The target is a glutathione S-transferase from Actinomycetes, with the sequence: MILHICPRDAWDPSAASYEGDTLATEGFIHCSPPDWVHVPATARFRGRTDLLVLEIDPALVDVPVVWEDGVPPSPDGRQFPHIYGPLPVSAVMTVSPYPPREDGSFPPLG

The starting binder is a nanobody, numbered sequentially along its chain: EVQLVESGGGLVQPGGSLRLSCAASGFTFSFTYMAWYRQAPGKGRELVAGISSSGRTKYADSVKGRFTISRDNAKNTLYLQMNSLRPEDTAVYYCAAFVKSPYNPYISILYWGQGTLVTVSS

Computed backbone of the complex, before any changes:
Amino acid sequence: MILHICPRDAWDPSAASYEGDTLATEGFIHCSPPDWVHVPATARFRGRTDLLVLEIDPALVDVPVVWEDGVPPSPDGRQFPHIYGPLPVSAVMTVSPYPPREDGSFPPLG
Amino acid sequence: EVQLVESGGGLVQPGGSLRLSCAASGFTFSFTYMAWYRQAPGKGRELVAGISSSGRTKYADSVKGRFTISRDNAKNTLYLQMNSLRPEDTAVYYCAAFVKSPYNPYISILYWGQGTLVTVSS
């Protein structure tokens, strides 16, 4: 399983595919492993109360998934899954709210 | 060893055409998602066009109707036909291969060629 974070209003479960806001501008959809998703969540979305976590089965993704350096690269060399194309909605197994803590940081999920 | 060698770049006038080639080796080309990216000075790399192993294509909006990606699996070669070229198409063009991992077929390893320069100016 790999995870993607998006605002609630960016997610349409009736669509055929999901692109997010970075596919057009960066060339891929940002994803995270479950045990590290809170780091980019806190860095990019501190305090946001409208986030969802999309749990994605990479076996159901029909575009390339590449594990590579994050943006920016992690100092410890940790790699992140990036989806290089539109994400099929049928590849999303579970959609869950991802609320922040009182200080605006996000809790680990894995 | 994965190798991608681009060719076909050069200087062309606006409205002209070029055909880029990418010779590939060291992996099973016919199973591999292939793409062309470009990078203009001072900018990041951007997708130009992609083509799946089954031949499904995707294009950036800025090149739709002008550029055509194709592949020849018998020759292990990826092509980009560029028509109606504009000065904003000036960039280094890179061949990219999303080679399936031998350990997990749902994960790809991204390899890049060295690039070929395309300059569109009068």

All structures and changes in binding described here are computed rather than measured.

The S108->W variant is likely to bind the target less avidly than the starting design, which remains the incumbent. In the binder's CDR3, S108 forms a main-chain hydrogen bond with the backbone of V65, on a target strand. The tryptophan variant cannot be placed reliably, so any disturbance of that bond is conjecture.

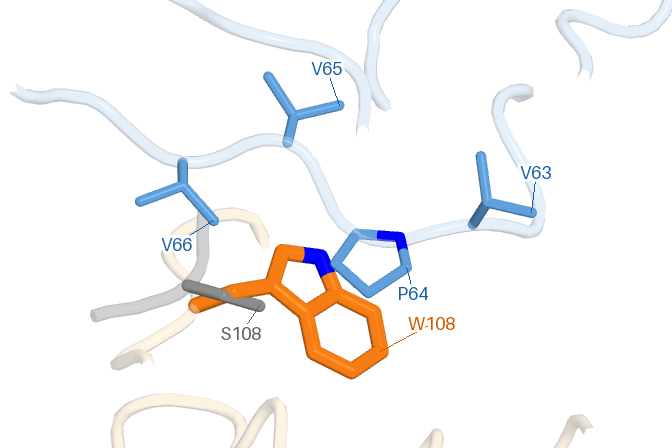
The S108->W mutation, with the old side chain in gray, the new one in orange and target residues V63, P64, V65 and V66 in blue. These views use one predicted model apiece and draw its polar contacts as dashes; the text goes by what most predictions agree on, which may be fewer bonds.

The predicted effect of S108->D on binding is detrimental. Again no dependable structure emerges. Aspartate would bring a charge close to the nonpolar P64 and V66 of the target, where shedding its water may be costly. Serine is retained.

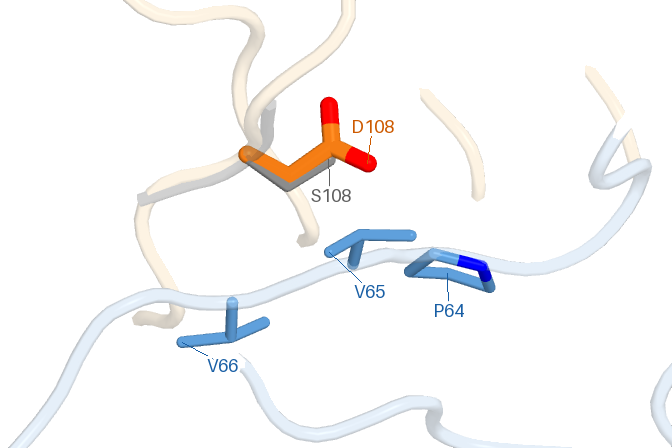
The S108->D mutation beside target residues P64, V65 and V66.

For the Y106->L variant, predicted affinity rises relative to the incumbent. The CDR3 tyrosine rests against the target's helical residues P58 and A59, whereas leucine touches only A59. A compact aliphatic side chain may suit this small nonpolar patch better than a phenol ring, although the contacts alone do not explain the gain. The mutation is carried forward.

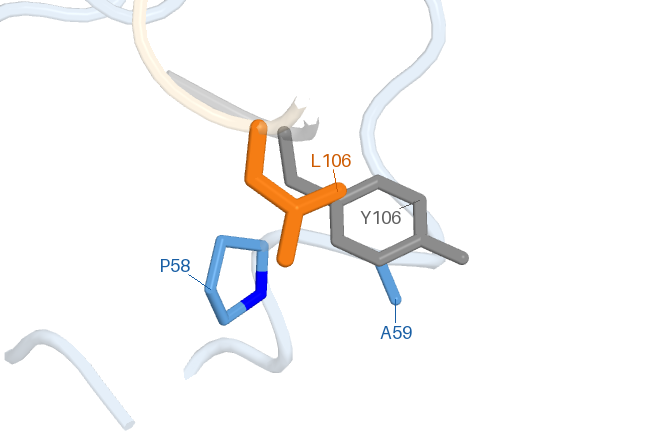
The Y106->L mutation with target residues P58 and A59.

If the binder takes on F98->R, its engagement with the target will likely be severely impaired. F98, in CDR3, lies against a hydrophobic cluster formed by target residues P64, V66 and Y84. The arginine variant has no trustworthy binding geometry, plausibly because a flexible, charged side chain is a poor substitute for a nonpolar ring on this surface.

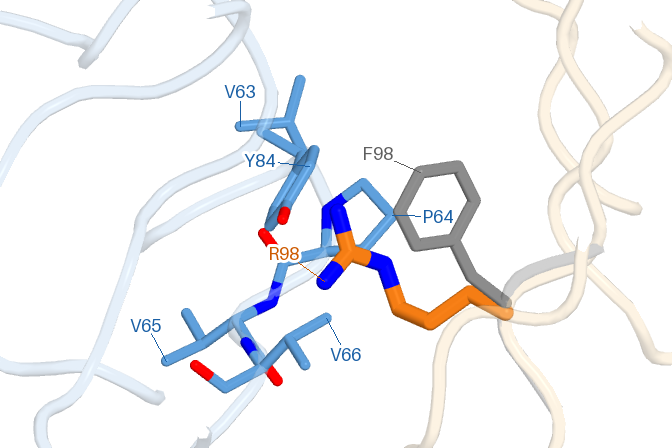
The F98->R variant laid onto the earlier design's pose, with target residues V63, P64, V65, V66 and Y84.

The L110->P variant is expected to gain affinity for the target. Leucine at this CDR3 position contacts target V66 and Y84, and proline keeps only V66. New contacts appear elsewhere, however: binder Y33 reaches target V63, binder Y37 hydrogen-bonds to the backbone of target G27, and binder W112 meets target Y84. Proline restricts the main chain and may hold the loop in a shape that brings these other residues closer. This variant becomes the incumbent.

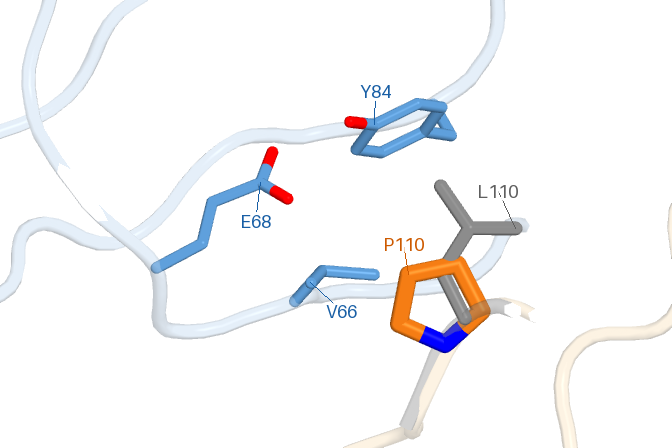
The L110->P mutation with target residues V66, E68 and Y84.

The I107->F variant is likely to bind about as well as the incumbent. Isoleucine in CDR3 leans on target W67, and phenylalanine preserves that contact while extending to P58 and V65. The wider footprint brings no evident benefit, suggesting that isoleucine already supplies the useful hydrophobic contact, and I107 stays.

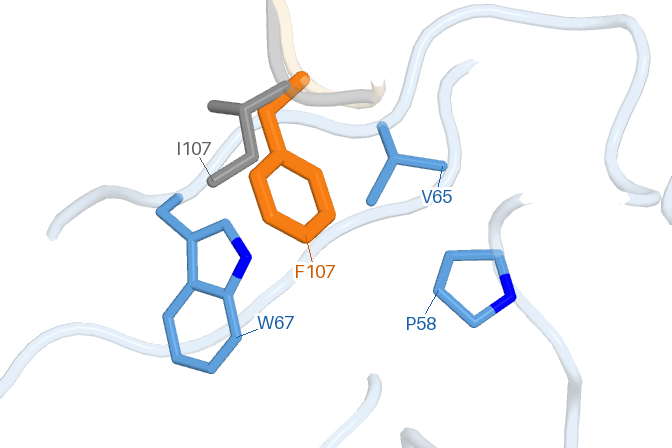
The I107->F mutation with target residues P58, V65 and W67.

The computed effect of F98->M on binding is strongly detrimental. No reliable model shows what replaces the ring's contacts with target P64, V66 and Y84. Methionine is nonpolar but flexible, so hydrophobicity alone appears insufficient here.

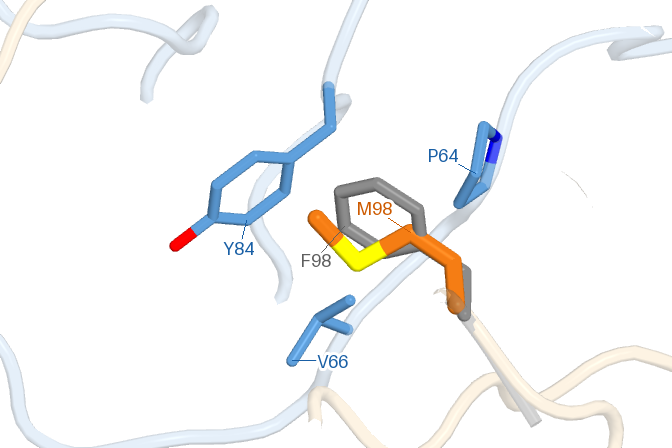
The F98->M mutation with target residues P64, V66 and Y84.

For the F98->I variant, modelled affinity falls sharply. Its placement on the target is uncertain. Isoleucine is shorter than phenylalanine and branches near the backbone, so it probably cannot cover the same cluster as a flat ring does.

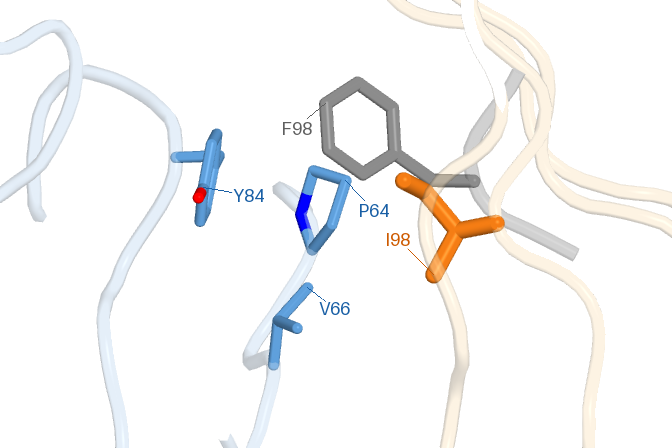
The F98->I mutation beside target residues P64, V66 and Y84.

If the binder takes on L106->Y, its engagement with the target will likely be impaired. Restoring the starting tyrosine recovers the contact with target P58 alongside A59, yet leucine is still preferred and is kept. That preference therefore holds with either leucine or proline at binder position 110.

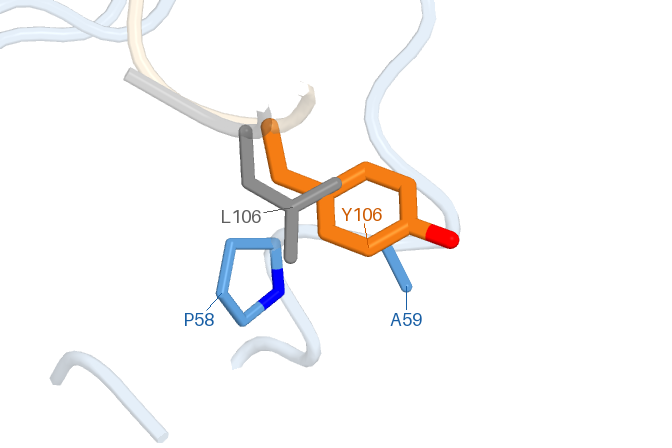
The L106->Y mutation with target residues P58 and A59.

The S108->I variant is predicted to lose affinity for the target. Isoleucine touches target V66, but the backbone hydrogen bond to V65 disappears. Binder L106 and I107 also lose their respective contacts with target A59 and W67, while framework L47 gains one with target L23. The branched side chain seems to displace this stretch of CDR3, at a cost that the new contacts do not repay.

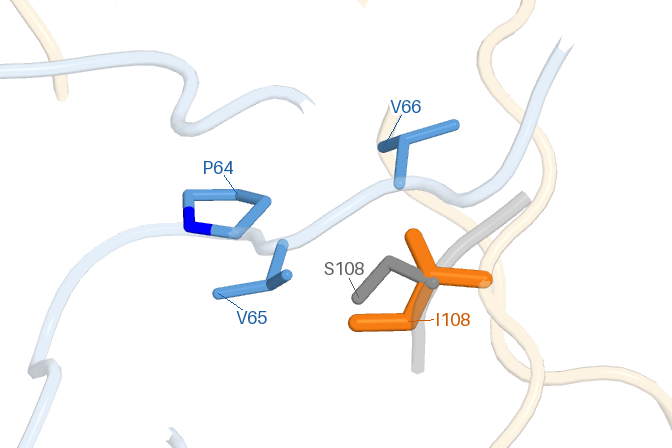
The S108->I mutation with target residues P64, V65 and V66.

The F98->V variant is likely to bind far less avidly than the incumbent. It yields no credible bound arrangement. Valine is smaller still than isoleucine and presumably leaves much of the target surface across P64, V66 and Y84 uncovered.

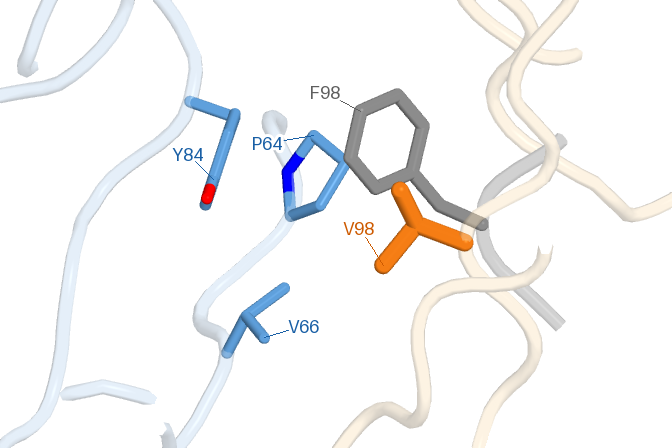
The F98->V mutation with target residues P64, V66 and Y84.

The predicted effect of Y33->F on binding is neutral. Either ring at this CDR1 position sits against target V63 and P64, which implies that the ring makes the contact and the hydroxyl contributes little. The incumbent keeps its tyrosine.

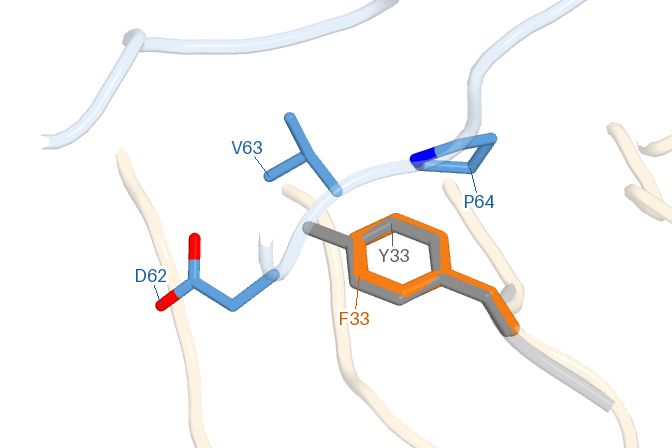
The Y33->F mutation with target residues D62, V63 and P64.

For the K58->Y variant, computed affinity rises. In the incumbent, this CDR2 lysine forms a salt bridge with target D62 and touches V63 and P86. Tyrosine keeps only P86 from that set, but lies against target E19 and hydrogen-bonds to it. Binder L47 also gains contact with target L23, and binder S108 with target P64. A rigid ring with a polar tip may be worth more here than the ion pair, particularly as binder R56 also pairs with D62. The mutation is carried forward.

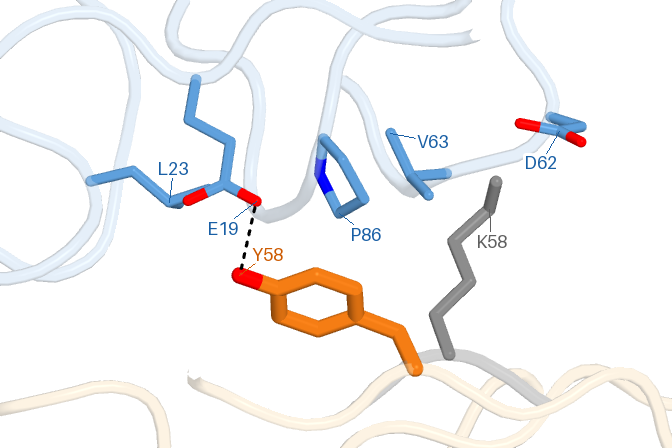
The K58->Y mutation with target residues E19, L23, D62, V63 and P86.

If the binder now takes on S108->W, its engagement with the target will likely be preserved. Tryptophan maintains the contact with target P64 and the backbone bond to V65, and also nestles against V65, while binder L106 reaches target P58. The same mutation is unfavorable in the starting design, so the intervening changes apparently help the loop accommodate it. With no clear advantage to tryptophan, serine stays.

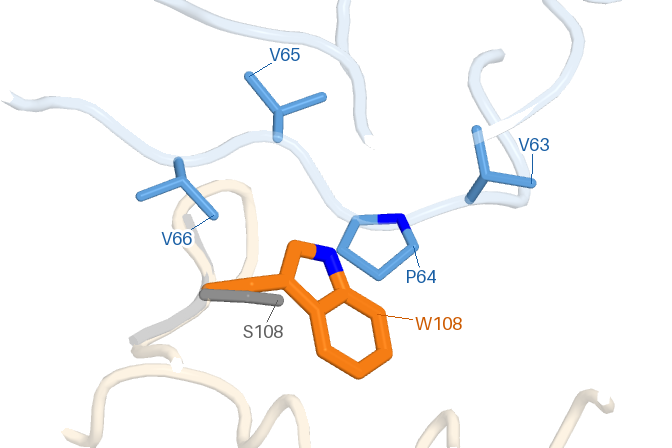
The S108->W mutation beside target residues V63, P64, V65 and V66.

The L106->W variant is expected to lose affinity for the target. Like tyrosine, tryptophan spans target P58 and A59, where leucine meets only A59. Both aromatic residues thus touch more and fare worse, consistent with a site that disfavors bulky rings.

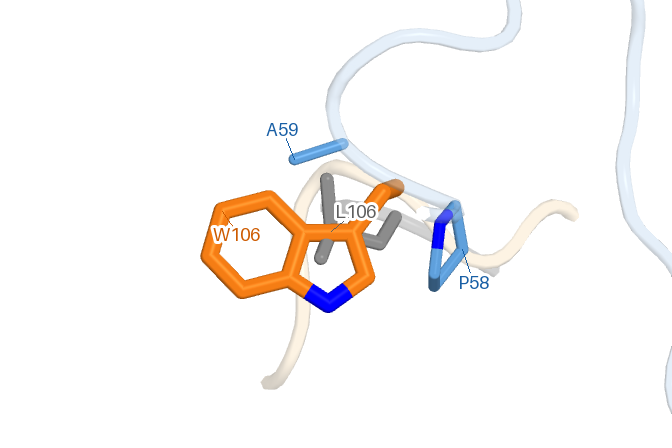
The L106->W mutation with target residues P58 and A59.

The modelled effect of F98->Y on binding is strongly detrimental. Although tyrosine adds only a hydroxyl, the variant cannot be positioned with any certainty. The target cluster of P64, V66 and Y84 may offer that group neither room nor a hydrogen-bonding partner, and phenylalanine is retained.

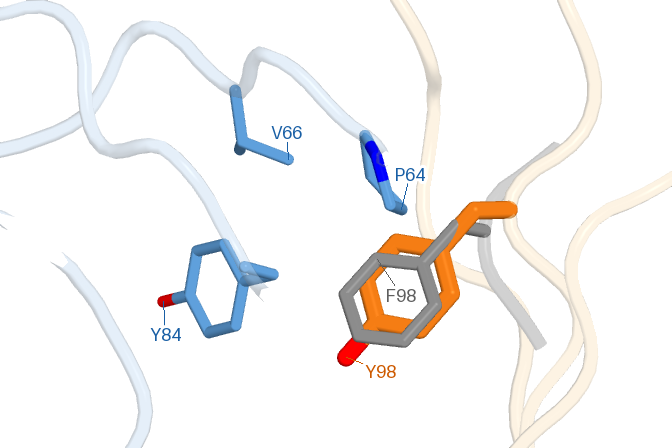
The F98->Y mutation with target residues P64, V66 and Y84.

The best design overall carries K58->Y/Y106->L/L110->P. It is predicted to bind far better than the starting design, and its interface is modelled with confidence.

Its sequence is: EVQLVESGGGLVQPGGSLRLSCAASGFTFSFTYMAWYRQAPGKGRELVAGISSSGRTYYADSVKGRFTISRDNAKNTLYLQMNSLRPEDTAVYYCAAFVKSPYNPLISIPYWGQGTLVTVSS

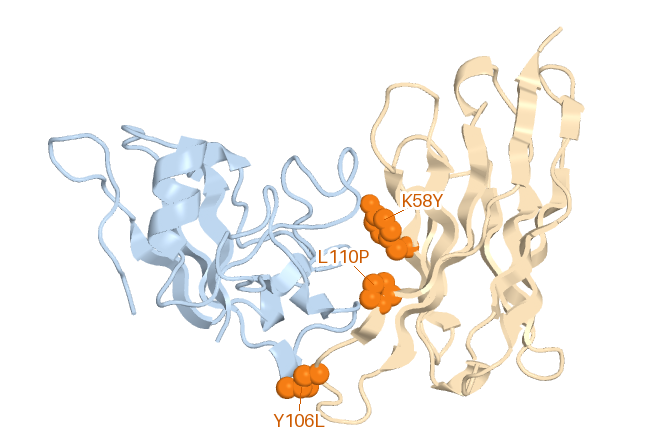
The whole final complex, with the target in pale blue, the binder in pale orange and the side chains of K58->Y/Y106->L/L110->P as orange spheres.

Taken together, the predictions favor a binder that covers the target's nonpolar surface from V63 to W67, along with Y84. The strictest requirement is phenylalanine at binder position 98, where arginine, methionine, isoleucine, valine and even tyrosine all bring large predicted losses. Elsewhere in CDR3, they favor proline at 110, leucine over tyrosine or tryptophan at 106, and a hydrophobic residue at 107, with isoleucine and phenylalanine about equal against target W67. Position 108 appears to serve mainly through its backbone bond to target V65. Serine is the dependable choice there, since aspartate and isoleucine are disfavored where tested and tolerance of tryptophan depends on the rest of the binder.

Outside CDR3, the predictions favor tyrosine over lysine at binder position 58, facing target E19 and P86, and accept either tyrosine or phenylalanine at 33. The final model also pairs binder R56 with target D62, sets framework L47 against target L23, and has framework Y37 and R45 hydrogen-bonding to the backbone of target G27, although no variant tests these positions. Above all, the predictions argue against replacing the binder's F98, disturbing the backbone pairing of CDR3, or enlarging a side chain merely to touch more of the target.